Tuning a nanobody against a Capnocytophaga protein

The starting design is a 122-residue nanobody that sits side-on against its target, using its framework as well as its three binding loops, CDR1, CDR2 and CDR3. The target is succinylglutamate-semialdehyde dehydrogenase from Capnocytophaga, though the sequence used here may be just one domain of it. All structures and binding effects below are inferred by computation, and none has been measured.

Target sequence: MNITLPPYATTEDLQKCMVIVREILDSKAITINDEQCQAIALEVMGISYAKGGDYSPEIIKSFAESYLKTSKYKE

Starting nanobody: QVQLQESGGGLVQPGGSLRLSCAASGFTSDIIGVSWVRQAPGEGREWVSRIDADDGTTYYADSVKGRFTIARDNVKNTLYLLMDSLKSDDTAVYYCARLDLYEDGSSLDKYWGQGTQVTVSS

Co-folded model of the target and the binder:
Amino acid sequence: MNITLPPYATTEDLQKCMVIVREILDSKAITINDEQCQAIALEVMGISYAKGGDYSPEIIKSFAESYLKTSKYKE
Amino acid sequence: QVQLQESGGGLVQPGGSLRLSCAASGFTSDIIGVSWVRQAPGEGREWVSRIDADDGTTYYADSVKGRFTIARDNVKNTLYLLMDSLKSDDTAVYYCARLDLYEDGSSLDKYWGQGTQVTVSS
């Protein structure tokens, strides 16, 4: 499956973001496969850019934590 | 059986408008967020927009800011993408995608619909 990176992103940026996503999930004892991890990472990077951020590990970690924060919604 | 089904696509002239819908059914898990993603012919998938489940915060890719609006009807469990000022570059199959965390907290699942075609052509 081909992917489109967010503006100015490199494949190195994507790999670093995937590592951060996996680290956050590991701390919660949640596993994911590479395809799901990549899909999440691409969204996190896109959100960061849209909010005026960059792809640095510090900024990406903040957005990834927000992205992966669970909340209890009434169904 | 969990399902996401997109609809509302079609052929439209540049400058036109469309409203896409994504109906969700069969889900009993905790929702984290819902997104629109698109794939143009010969291209990779590109994130378009997202709405967070917890507070309804919306996000848009720069390529669609000011032209597209994401909205969610919690009563109907339906996600919308309102598309205005459409350009030929918006031609793509549009997918809704949903991320869920199961009650036991052990797994995330990302669900995709089958997609709806949007074609912007004069």

Residues are numbered sequentially along each chain, without an antibody numbering scheme. The nanobody's framework residues G44 and R45 make backbone hydrogen bonds to the target's N-terminal stretch, while its W47, Y59 and D62 lie along the target helix that carries E43, I47, Y49 and K51. Target E43 is met by the nanobody's S35, R50 and K110. In CDR3, L99, L101 and L108 rest on nonpolar parts of the target, including L25, I30 and I40. Each variant is made from the running best and compared with it, beginning with this design.

D54L replaces an aspartate in the nanobody's CDR2 that only grazes target S71. Predicted affinity falls, and D54 stays. The variant has no reliable pose from which to read new contacts, but leucine may be a poor match for a polar rim where aspartate can remain in water.

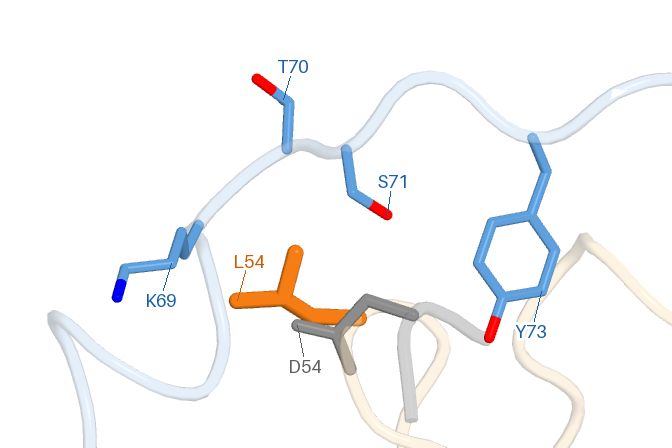
D54L is laid onto the earlier design's pose, with the old side chain in gray, the new one in orange and target K69, T70, S71 and Y73 in blue. Each close-up shows one of several predicted models, with close polar atoms joined by dashes; the text counts only contacts that most of the models share.

Y59W enlarges a CDR2 aromatic residue that rests against target I47 and K51. The change is computed to be unfavorable and is dropped. How this variant would sit is uncertain. One possibility is that tryptophan's double ring cannot lie against the helix as neatly as tyrosine's single ring.

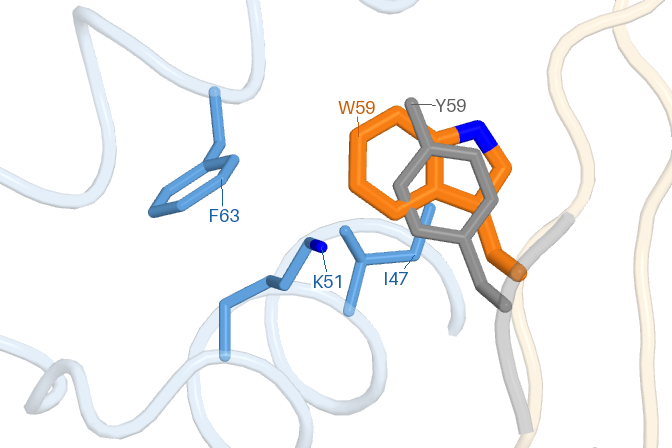
Y59W is shown with target I47, K51 and F63.

G105L adds a side chain in CDR3, where the glycine lightly brushes target K28 and I30. Predicted affinity falls sharply, so the glycine is kept. No dependable pose emerges. Glycine allows tight turns and close approaches, and the loop may need one or both here.

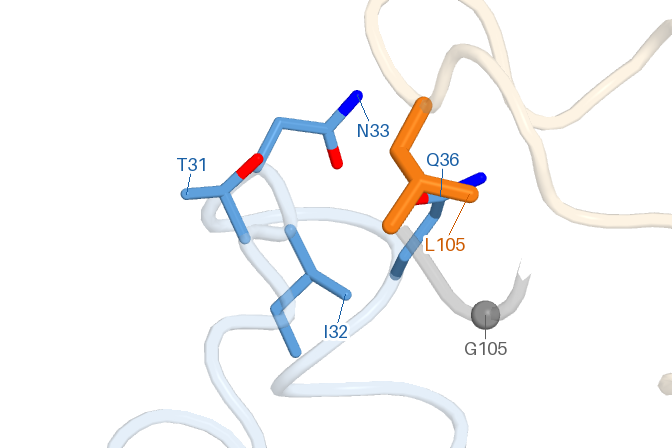
G105L is laid onto the earlier design's pose, beside target T31, I32, N33 and Q36.

R50E reverses the charge of a CDR2 arginine that forms a salt bridge with target E43 and both leans on and hydrogen-bonds to target Y67. This is expected to reduce affinity greatly, and it is set aside. The new contacts cannot be assigned with confidence, but glutamate probably gives up arginine's fit against Y67 while bringing a negative charge close to E43.

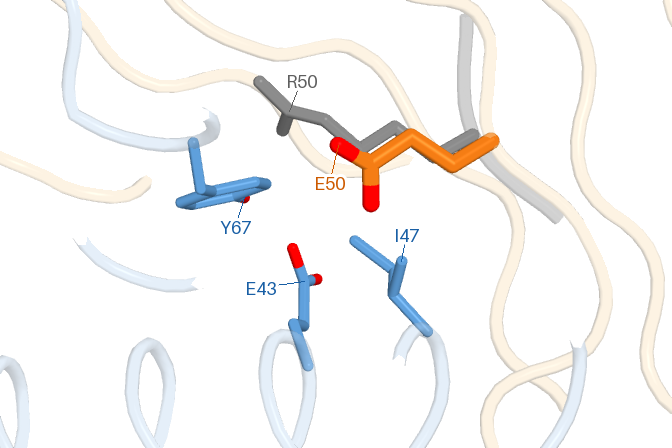
R50E is shown with target E43, I47 and Y67.

G105I puts isoleucine in place of the CDR3 glycine that skims target K28 and I30. The change is computed to be strongly unfavorable, and G105 stays. Again the placement is unreliable. Two differently branched side chains fare alike, which suggests a need for smallness or backbone freedom, although only bulky, nonpolar replacements have been tried.

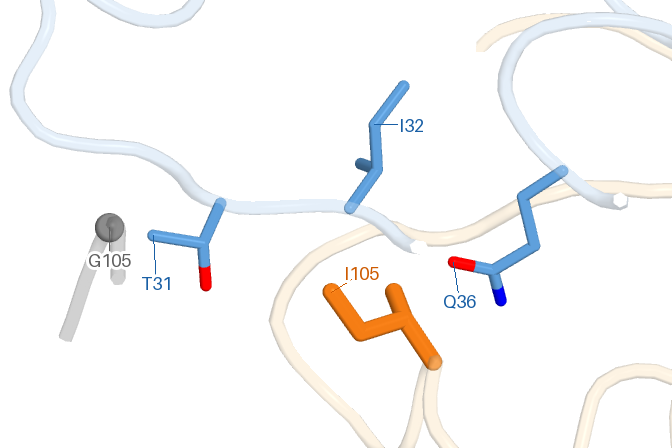
G105I is laid onto the earlier design's pose, beside target T31, I32 and Q36.

I32V trims one carbon from the nanobody's I32, a CDR1 residue lying against target T70. Predicted affinity is essentially unchanged, and the starting design remains the running best. The valine rests on target L68 instead, so one modest nonpolar contact seems to stand in for another.

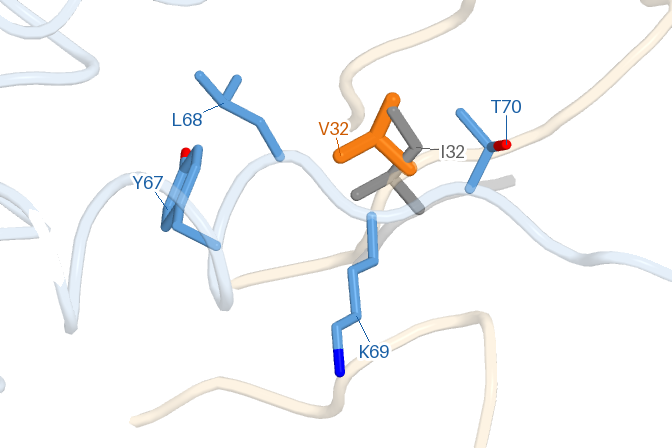
The nanobody's I32V is shown with target Y67, L68, K69 and T70.

R50K keeps the positive charge of the arginine that engages target E43 and Y67, but carries it on a different side chain. Predicted affinity falls steeply, and arginine is retained. With no trustworthy pose, the explanation rests on chemistry: lysine lacks arginine's flat guanidinium group, which can lie against a ring and donate hydrogen bonds in several directions. Charge alone appears insufficient here.

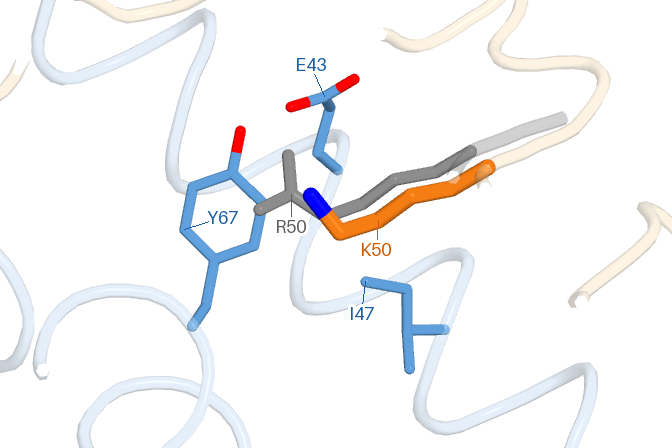
R50K is shown with target E43, I47 and Y67.

L101G removes a CDR3 side chain that sits against target I30. The change is expected to reduce affinity substantially and is not kept. The variant does not settle into a clear pose. Losing the leucine probably costs nonpolar contact, and the extra glycine may also loosen the loop.

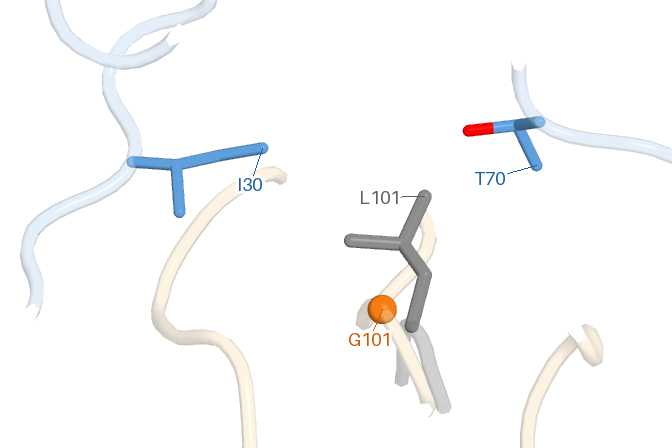
L101G is shown with target I30 and T70.

L99M swaps the CDR3 leucine touching target I40 and Y67 for an unbranched side chain of similar size. The change is computed to be roughly neutral, so L99 stays. Methionine touches the same target residues, and is presumably flexible and nonpolar enough to fill the same space.

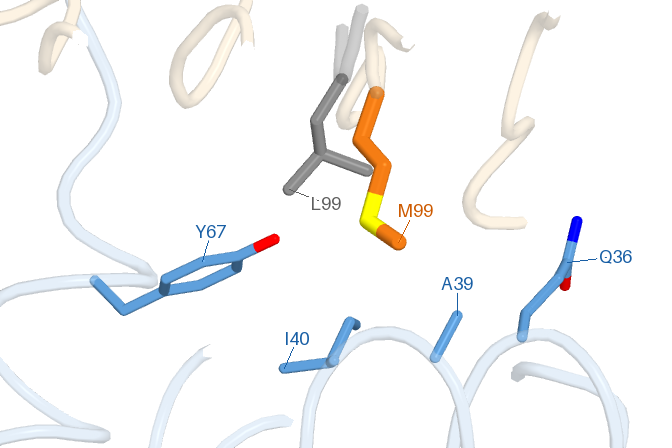
L99M is shown with target Q36, A39, I40 and Y67.

V34Q puts a longer, polar side chain at a CDR1 position with no lasting contact to the target. Predicted affinity rises, and this variant becomes the running best. The glutamine makes no lasting contact either, but other residues do: the nanobody's I31 backbone now hydrogen-bonds to target S71, its I32 rests on target L68, and its R50 hydrogen-bonds to the backbone of target Y67. The effect is probably indirect, perhaps through the way CDR1 is held.

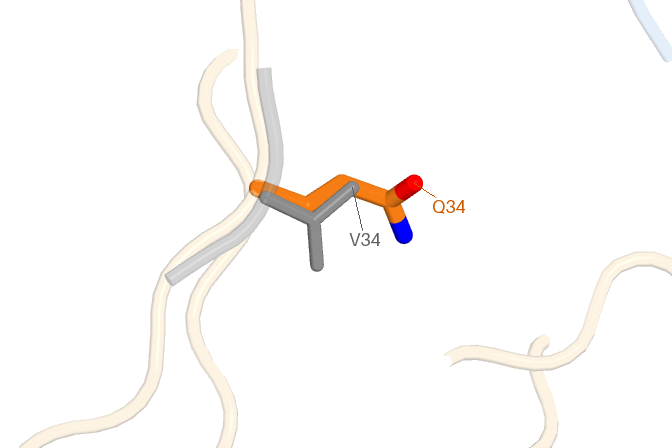
V34Q is shown with no target residue close enough to be drawn.

D30N, made with Q34 in place, neutralizes a CDR1 aspartate that forms a salt bridge with target K74. The change is computed to be favorable and joins V34Q in the running best. Asparagine only brushes target S71, K72, Y73 and K74, and the hydrogen bond from the nanobody's I31 to target S71 disappears. The contacts do not explain this gain.

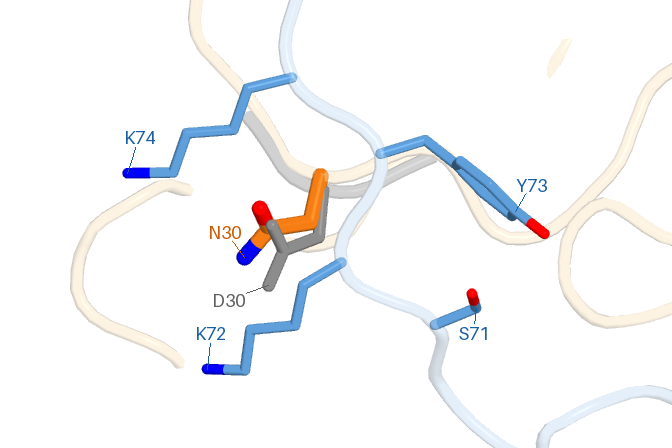
D30N is shown with target S71, K72, Y73 and K74.

N30G removes that asparagine side chain, with its light touch on target S71 through K74. Predicted affinity holds about level, and the running best keeps N30. Glycine has no persistent contact with the target, which suggests that the asparagine's glancing contacts count for little and that shedding the aspartate is what matters.

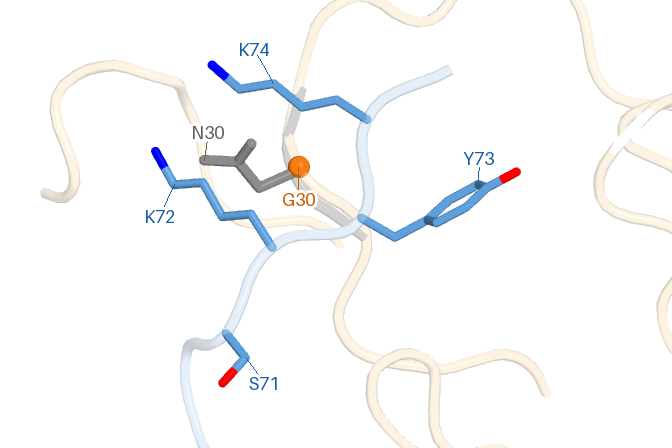
N30G is shown with target S71, K72, Y73 and K74.

L108F enlarges a CDR3 leucine that nestles among target L25, I30 and I32 and, in the running best, makes a backbone-to-backbone hydrogen bond with target T31. This is expected to reduce affinity, and the leucine stays. Phenylalanine still touches target L25 and I30 and reaches L68, but loses both target I32 and the bond to T31. The ring probably keeps CDR3 from seating closely against this target loop.

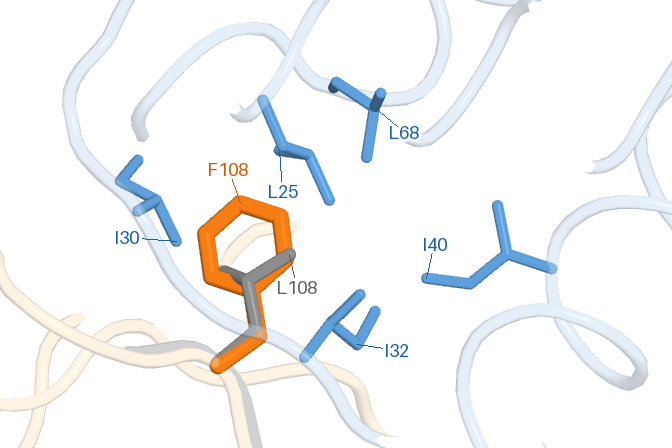
L108F is shown with target L25, I30, I32, I40 and L68.

R98N shortens and neutralizes an arginine at the base of CDR3 that forms a salt bridge with E75, the target's C-terminal residue. Predicted affinity rises sharply, and the change is carried forward with V34Q and D30N. N98 has no stable target contact, but the interface rearranges around it. The nanobody's L101 now lies against target K72 and Y73, and its D109 hydrogen-bonds to target Q36. Lost are the salt bridge from R50 to target E43, the hydrogen bond from N77 to target E75, and the contact of L99 with target I40.

A plausible reading is that releasing the target's tail lets it and CDR3 settle together more comfortably. The result also hints that R50 matters for its fit against target Y67 at least as much as for its salt bridge.

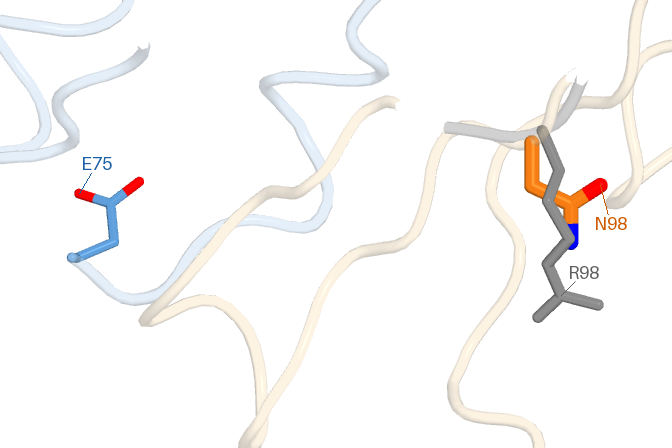
R98N is shown with target E75.

L99F places an aromatic ring at the CDR3 leucine that now rests on target Y67 and L68. The change is computed to be highly unfavorable and is discarded. Phenylalanine lies against target Q36 and I40 instead, and the pose shifts. The nanobody's I32 meets target Y67, its R50 regains the bridge to target E43, and its L108 backbone bonds to target Q36, but the new contacts of L101 and D109 are gone. Since methionine is tolerated here in the starting design, the likely trouble is the ring's bulk and rigidity.

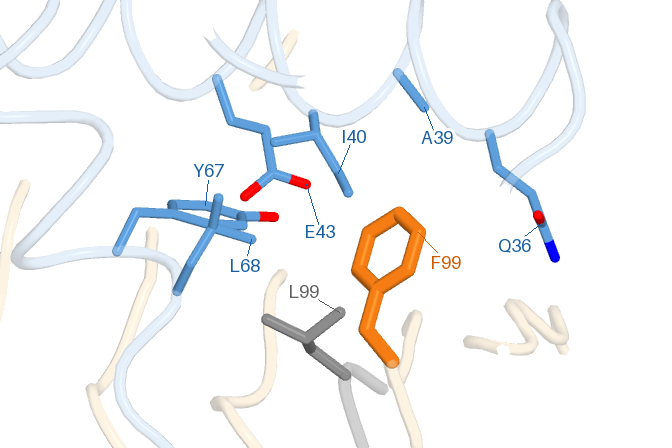
L99F is shown with target Q36, A39, I40, E43, Y67 and L68.

I32E introduces a negative charge at the nanobody's I32, which in the running best lies against target K69. Predicted affinity falls a long way, and isoleucine is kept. The glutamate rests on target T70 without forming a salt bridge to K69. The nanobody's R50 recovers its bridge to target E43 but loses its bond to the Y67 backbone, and L101 leaves target K72. Given valine's neutral result earlier, this position seems to prefer a nonpolar side chain, even beside a lysine.

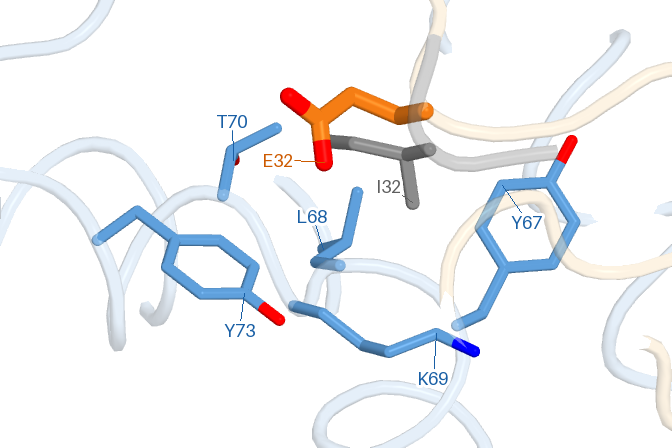
The nanobody's I32E is shown with target Y67, L68, K69, T70 and Y73.

The best design overall carries D30N, V34Q and R98N. Together they are expected to enhance affinity greatly over the start, and the interface is modelled with confidence.

Final nanobody: QVQLQESGGGLVQPGGSLRLSCAASGFTSNIIGQSWVRQAPGEGREWVSRIDADDGTTYYADSVKGRFTIARDNVKNTLYLLMDSLKSDDTAVYYCANLDLYEDGSSLDKYWGQGTQVTVSS

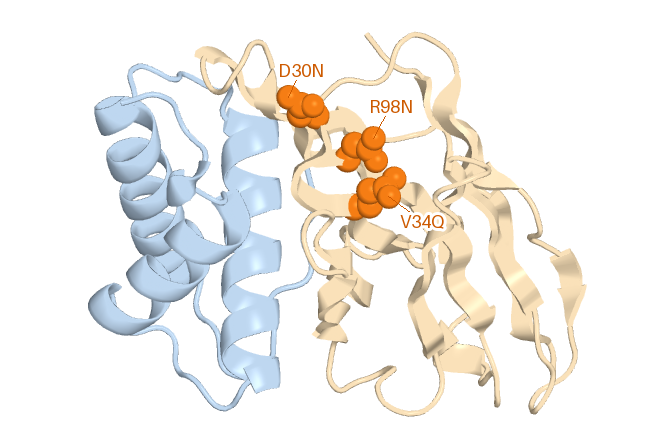
The whole final complex is shown with the target in pale blue, the nanobody in pale orange and the side chains that differ from the start as orange spheres.

The predictions favor a binder that covers the target's helical surface from Q36 to K51 and also holds the stretch from Y67 to Y73. On the nanobody, W47 and Y59 supply aromatic surfaces against target I47, with tyrosine preferred to tryptophan at 59. S35 and K110 provide polar partners for target E43, and D109 and K110 bond to target Q36. Position 50 calls for arginine against target Y67, and the acidic D52 and D54 pair with target K69. The backbone of G44 and R45 holds the target's N-terminus. Of these nanobody positions, only 50, 54 and 59 are varied, so the case for the others rests on modelled contacts alone.

The nonpolar contacts favor moderately sized, nonaromatic side chains: isoleucine or valine at nanobody position 32, leucine or methionine at 99, and leucine at 101 and 108. Glycine is preferred at 105. Positions with little direct contact matter too, with glutamine favored at 34, asparagine at 98, and asparagine or glycine at 30. The predictions argue against phenylalanine at 99 or 108, bulk at 105, glycine at 101, leucine at 54, glutamate at 32, and lysine or glutamate at 50. They also caution against keeping a salt bridge for its own sake, since predicted affinity rises when the residues paired with target K74 and E75 are made neutral.